# Shaping a minibinder against a Sporothrix cyanovirin-N domain

The starting design was a 75-residue minibinder, modelled with a strand, neighbouring loops and two helices against a loop-rich face of a Cyanovirin-N domain-containing protein from Sporothrix. Every structure and binding effect here was computed, not measured.

Target sequence: MPAFKLTTTTAALAGLLFSAPAMATFTNSCRNICIASDSSNILVTECLISGGNNGNPNDQQYQWAELDLNKILGYRSPEFLTYTENGDFSVNNVPCFLCSMSGSTIDCTCSGGKVSADLNTYIDDATGVLCFADDQFGPICGVPSSRTC

Starting binder: GSVDIERRDDGKRVRLRFPDGREFRFFVSDDGSDAELENMLSADDLREAARFLASALGFDPDNYSIDLALRRILA

Modelled complex:
């Protein structure tokens, strides 16, 4: 039994106790955030897989990740984007289009007017993959991405 | 039907005139980052307007996006 792995496992359990619960905080560990250039529904960002040994920033490993926001956002006319399982807020840019990110906030033009939502309310970085933070109904996660911002 | 584009100080105003006489108007900023609909639309009305716009701009109406159509209007 490697003492390093057991010590790391014990420290990881303590680290898990300090981790945010299933509440969304993806911008704490993801960077370079955008909506895919050819869609209004695909969130793309570079997310931390590993913090490296001892938390050294030079040892951090990132991967590009994407999440189809149609899985978690719905448009509630006229001014409301909110969590809706398979809410389909932008299918072929309808009802919402021209979406962009400003920090953790998505801004869109929708059929009833302009809307925004803070995605830190909904999305967490689960070891380099973007997931909906409340998994009471099973995980809703994206995938590693070949897209970049 | 027709698509009319009018130059404004900080963008373009687009007017769609459907064959049935309905008219849909919106503004798009010069950098393409912002759009403003002059009327609230249902999702169905927006979808119909988007298909009309795509067809008028020469896109396949079954393989288009509003974002791409707006980039072409601004080009």
């Amino acid at each position: 039994m490697p003492a390093f792995k057991l010590t790391t496992t014990t420290a990881a359990l303590a680290g898990l106790l300090f981790s945010a619960p299933a509440m969304a905080t993806f911008t704490n560990s993801c960077r370079n955030i955008c909506i895919a250039s050819d869609s209004s529904n695909i969130l793309v960002t570079e997310c931390l897989i590993s913090g490296g040994n001892n938390g050294n920033p030079n040892d951090q490993q990132y991967q590009w990740a994407e999440l189809d926001l149609n899985k978690i956002l719905g448009y509630r006319s006229p001014e409301f984007l909110t969590y809706t399982e398979n809410g389909d807020f932008s299918v072929n840019n309808v009802p919402c289009f021209l979406c962009s990110m400003s920090g953790s906030t998505i801004d869109c033009t929708c059929s009833g007017g302009k809307v925004s939502a803070d995605l830190n309310t909904y999305i967490d970085d689960a070891t380099g993959v973007l997931c909906f933070a409340d998994d009471q109904f099973g995980p809703i996660c994206g995938v590693p991405s070949s897209r970049t911002c | 039907g027709s698509v009319d584009i009018e130059r404004r100080d900080d963008g373009k105003r687009v007017r769609l005139r459907f064959p049935d006489g309905r008219e849909f108007r919106f503004f798009v900023s010069d950098d393409g980052s912002d759009a403003e609909l002059e009327n609230m639309l249902s999702a169905d009305d927006l979808r119909e307007a988007a298909r009309f716009l795509a067809s008028a701009l020469g896109f396949d109406p079954d393989n288009y996006s509003i974002d791409l159509a707006l980039r072409r209007i601004l080009a």

The binder's L46, I66 and L70 gathered around target F97, with target V94, P95 and L98 extending that hydrophobic patch. Binder S65, I66 and D67 hydrogen-bonded to target N93. Along the binder's fourth strand and the following loop, D34 formed a salt bridge with target K114, and backbone hydrogen bonds reached target T109 and S111.

## 1. A35E/L41I

Given A35E/L41I, the candidate was expected to fall far short of the starting design, our first running best. Binder A35 in the strand and L41 in the loop had made backbone hydrogen bonds to target T109 and S111, respectively. No reliable pose emerged. Glutamate may have crowded the strand, but the mutations could not be separated.

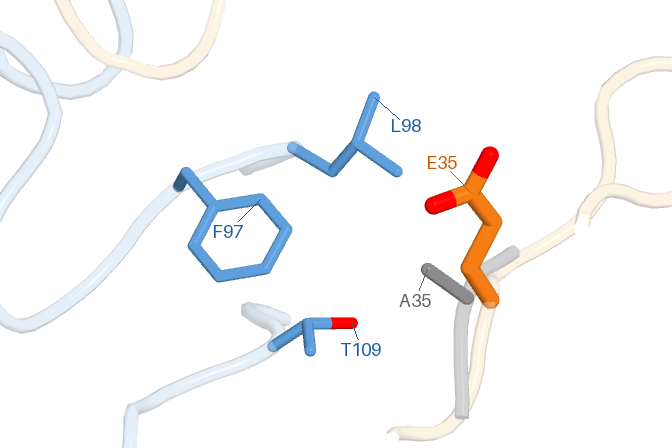
A35E overlaid on the earlier pose near target F97, L98 and T109, with the old side chain gray, the new one orange and target residues blue. These views use one predicted model apiece and draw its polar contacts as dashes; a bond that most other predictions lack is treated as absent in the text.

## 2. R47Q/L70E

Computed against the running best, R47Q/L70E came out negative for binding. In the helices, binder R47 had rested on target V94, and L70 on F97 and L98. The new placement was uncertain, though a charge against that hydrophobic pair would plausibly be costly.

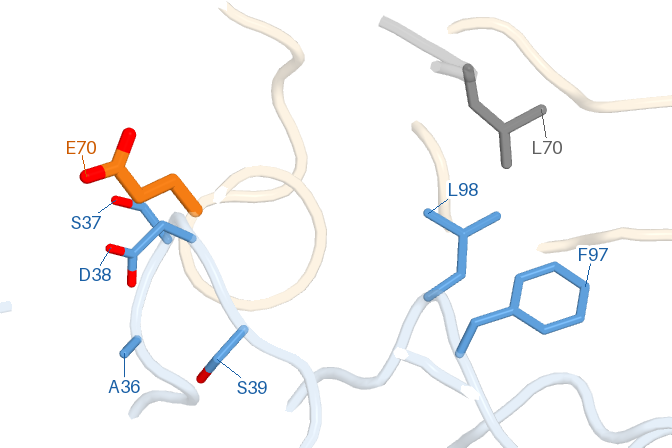
L70E overlaid on the earlier pose near target S37, D38, F97 and L98.

## 3. G32S

With G32S, predicted binding went down sharply, leaving no dependable pose. This loop glycine had only grazed target L98, so contacts hardly explained it. Perhaps the loop needed a backbone shape that glycine adopts most easily.

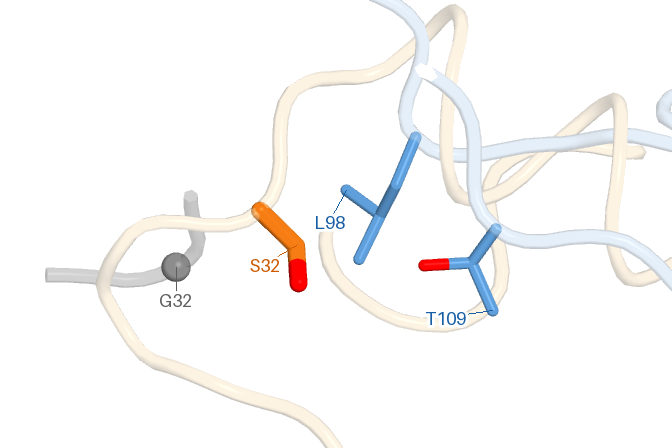
G32S overlaid on the earlier pose near target L98 and T109.

## 4. S42N/L46F

Against the target, S42N/L46F performed worse than the running best in the prediction. The binder's loop residue S42 had brushed target S111, while L46, in the first helix, nestled among V94, P95, F97 and S111. Phenylalanine may have overfilled that space, though the pose was uncertain and asparagine could share the blame.

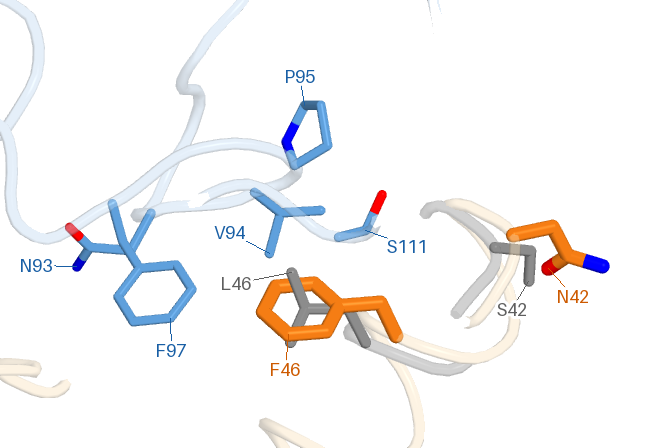
L46F and S42N near target V94, P95, F97 and S111.

## 5. A35H/L41N

As for A35H/L41N, modelled binding suffered badly. Without a trustworthy pose, the fate of the backbone bonds to target T109 and S111 was unknown. Both replacements for binder A35 had been larger, hinting at limited room, but position 41 had changed each time too.

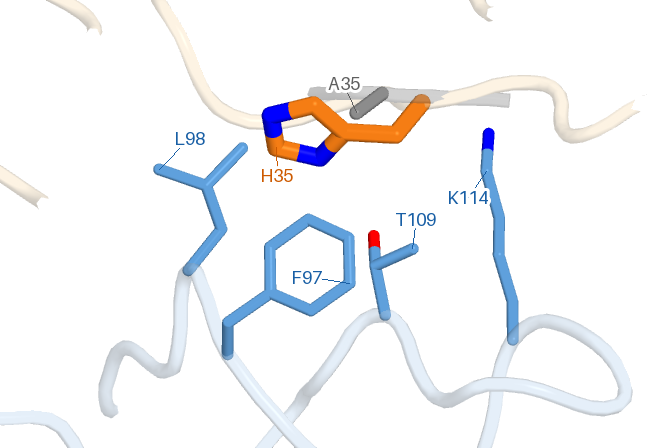
A35H overlaid on the earlier pose near target F97, L98, T109 and K114.

## 6. D67S

The D67S candidate was predicted to bind worse and could not be placed reliably. Binder D67, in the second helix, had hydrogen-bonded to target S40, N93 and the backbone of L98. Short, neutral serine probably could not sustain that network.

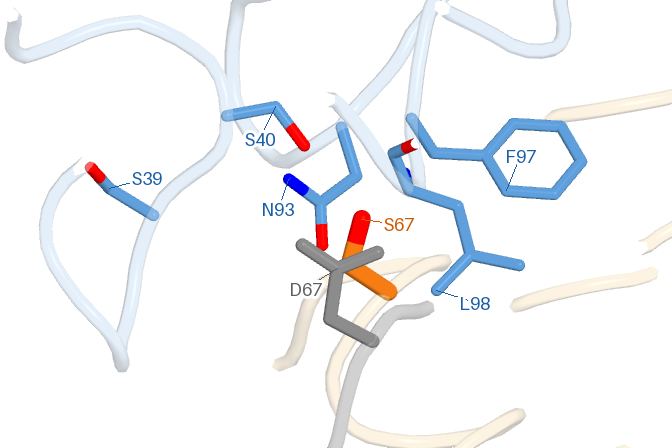
D67S overlaid on the earlier pose near target S40, N93 and L98.

## 7. M40L/A43V

Given M40L/A43V, the candidate was expected to surpass the running best. In the binder's loop, L40 kept methionine's contact with target G112 but dropped P78. In the first helix, V43 packed against target P95, which alanine had only skimmed, while binder L46 lost target V94. Extra hydrophobic bulk at P95 may have helped, though neither mutation was tested alone. Both were carried forward.

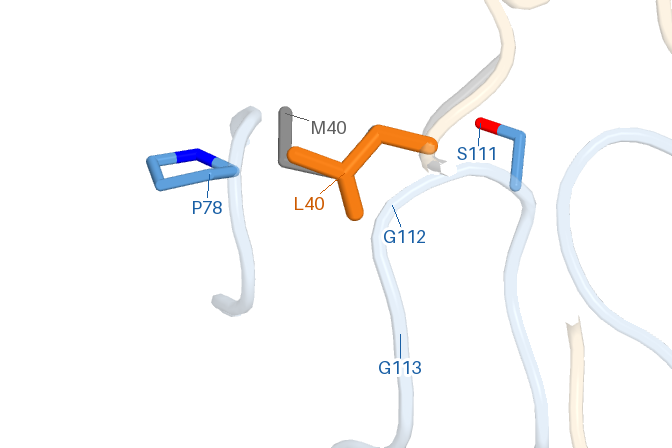
M40L near target P78, S111 and G112.

## 8. D67E

Compared with the new running best, D67E computed as negative for binding. Glutamate still touched target L98 but lost the hydrogen bonds to S40, N93 and L98, and binder L70 slipped off target F97. Since the charge was unchanged, aspartate's exact reach apparently mattered.

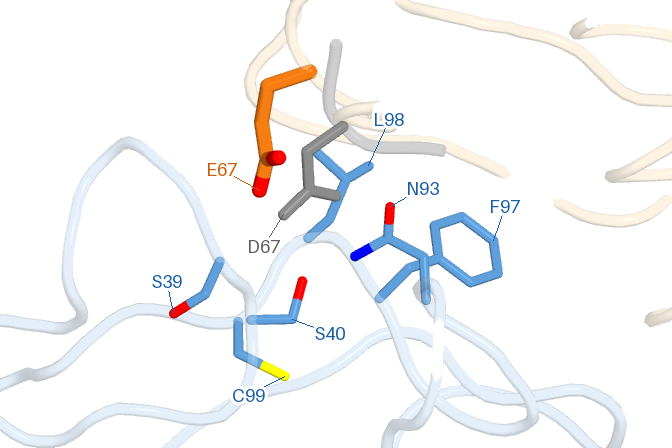
D67E near target S40, N93, F97 and L98.

## 9. L70V

With L70V, predicted binding stayed put. The shorter side chain held target L98 but lost F97, while binder A35 regained a backbone bond to target T109. A smaller hydrophobic residue seemed tolerable, but the running best kept leucine.

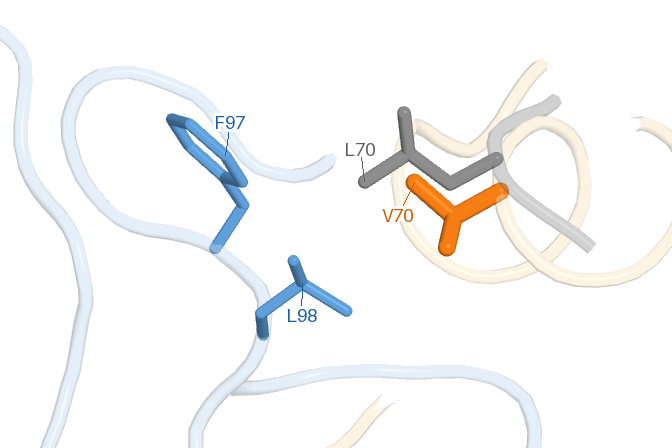
L70V near target F97 and L98.

## 10. L40R/L41E

In the model, L40R/L41E performed on par with the running best and was not kept. Binder R40 added target P78 to the G112 contact, E41 preserved the backbone bonds to S111, and binder A35 again reached target T109. Main-chain bonding may explain why this loop accepted charged side chains.

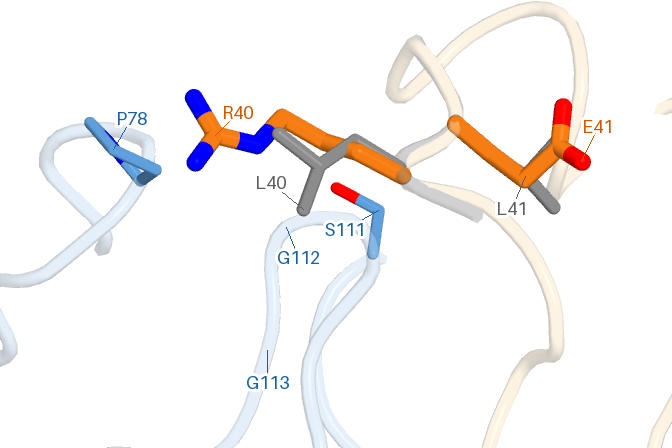
L40R and L41E near target P78, S111 and G112.

## 11. L37M/I66V

As for L37M/I66V, predicted binding suffered heavily, with no credible pose. The binder's strand residue L37 had lain against target T109 and S111, and I66, in the second helix, against N93 and F97. Flexible methionine or shorter valine could each have loosened that packing.

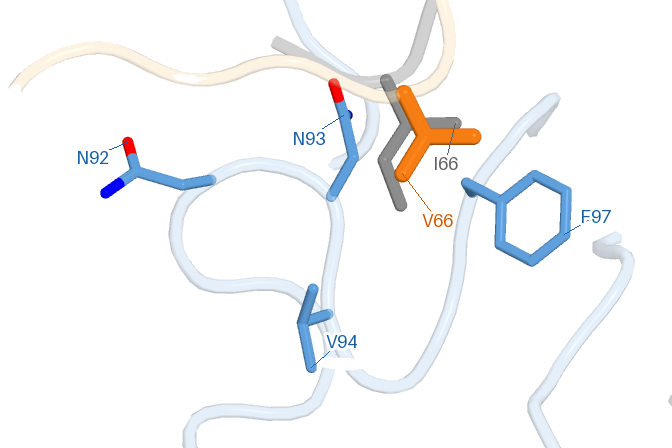
I66V near target N92, N93, V94 and F97.

## 12. S65T

The S65T candidate was predicted to bind better. Just before the binder's second helix, threonine kept serine's hydrogen bond to target N93 and also packed against that residue. The added methyl group probably improved the fit without sacrificing the hydroxyl. This became the running best.

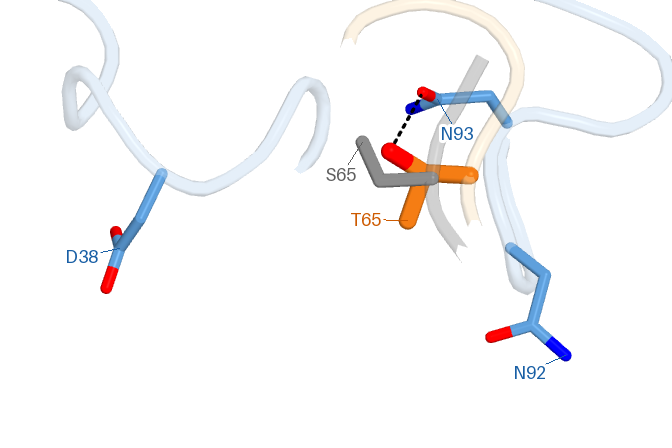
S65T near target D38, N92 and N93.

## 13. L41P/I66L

Given L41P/I66L, the candidate was expected to surpass the running best. Proline, lacking an amide hydrogen, traded the loop's backbone bonds to target S111 for packing. Binder L66 kept isoleucine's contacts with target N93 and F97 and added a backbone-to-backbone bond with N92. Binder A35 gained a backbone bond to target K114, and binder L46 recovered target V94. The pair may have reseated the interface, and both were carried forward with the credit undivided.

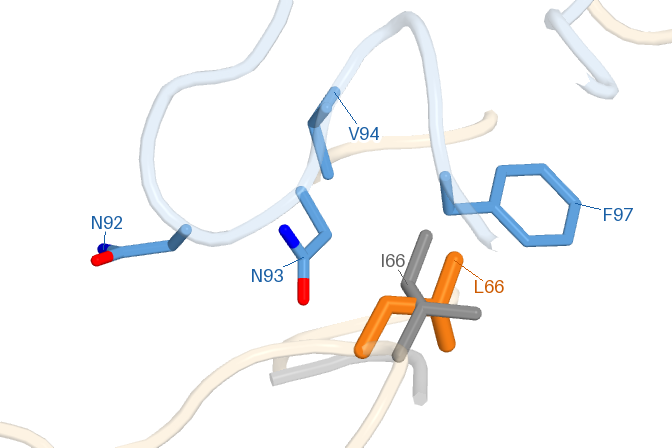
I66L near target N92, N93, V94 and F97.

## 14. F18L/D34S

Computed against that running best, F18L/D34S came out flat for binding and was not kept. Position 18, in the binder's second strand, made no lasting target contact either way. S34 gave up the salt bridge, only grazing target K114 and L98, and binder A35 lost its bond to K114. Those polar links appeared dispensable here.

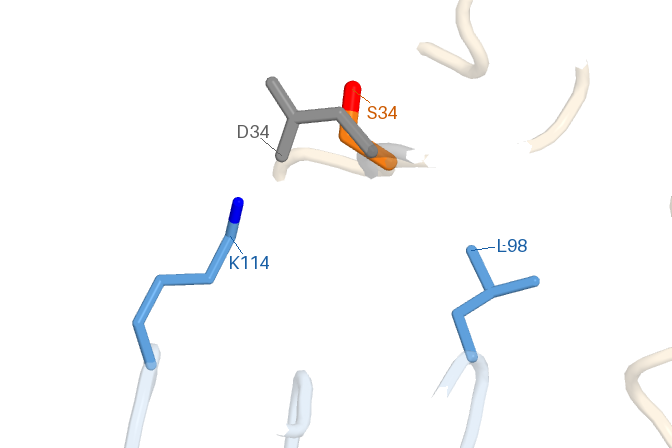
D34S near target L98 and K114.

## 15. F18L/G32A

With F18L/G32A, predicted binding went down steeply, and the pose was unresolved. F18L had just been tolerated alongside D34S, so suspicion fell on replacing the loop glycine beside target L98.

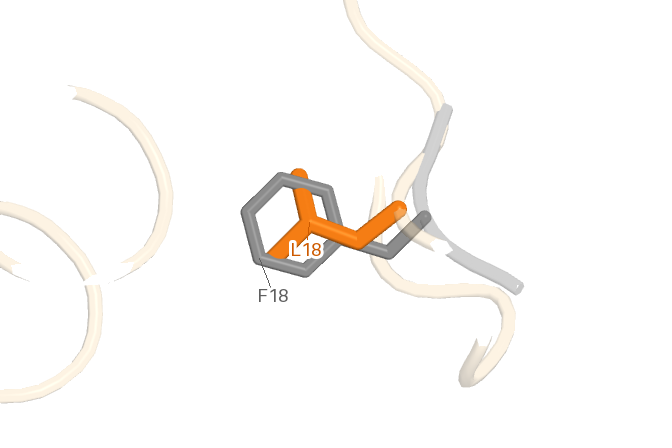
F18L overlaid on the earlier pose, with no target residue close enough to draw.

## 16. F26L/G32A

In the prediction, F26L/G32A performed far worse than the running best, again without a reliable pose. Binder F26, in the third strand, had no persistent target contact, although it might have supported the fold. The recurring factor was the loss of G32.

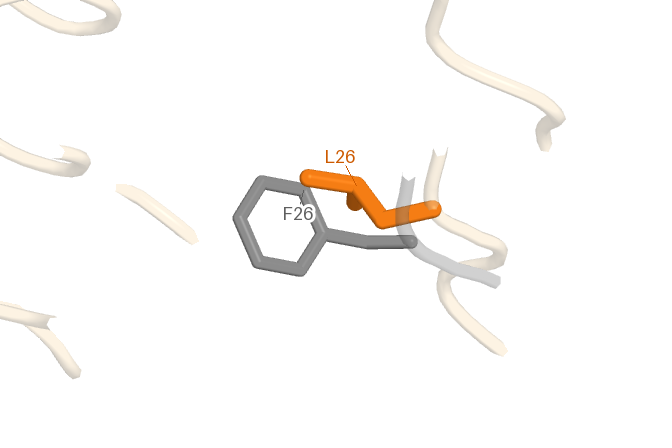
F26L overlaid on the earlier pose, with no target residue close enough to draw.

## The final design and what the target wants

The overall best was candidate 13, carrying M40L/L41P/A43V/S65T/I66L. It had a confidently modelled interface and was predicted to bind far better than the starting design.

Final binder: GSVDIERRDDGKRVRLRFPDGREFRFFVSDDGSDAELENLPSVDDLREAARFLASALGFDPDNYTLDLALRRILA

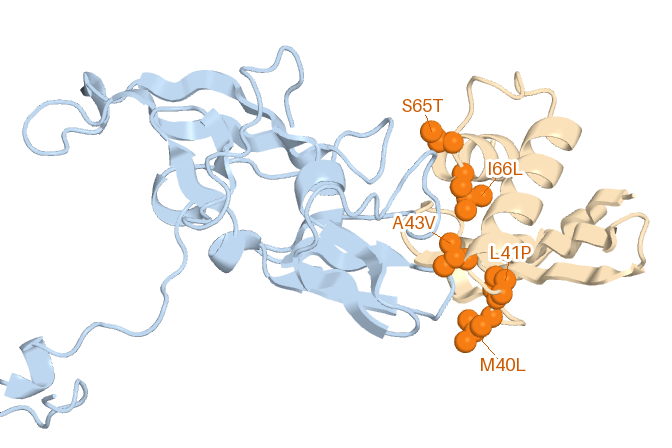
The final complex, target pale blue and binder pale orange, with side chains that differ from the start as orange spheres.

The predictions favored aliphatic side chains over the target's hydrophobic patch: binder V43 against Y75 and P95, and binder L37, L46, L66 and L70 around F97, with valine tolerated at 70. Beside these, they favored a precise polar fit, with threonine at binder position 65 against target N93, and aspartate at 67 linking target S40, N93 and L98. Binder positions 40 and 41 were more permissive, as was the salt bridge from 34.

Above all, the predictions argued against replacing binder G32 or swapping D67 for serine or glutamate. More tentatively, since these mutations came in pairs, they discouraged bulk at binder position 35, an aromatic ring at 46, a charge at 70, and methionine at 37 combined with valine at 66.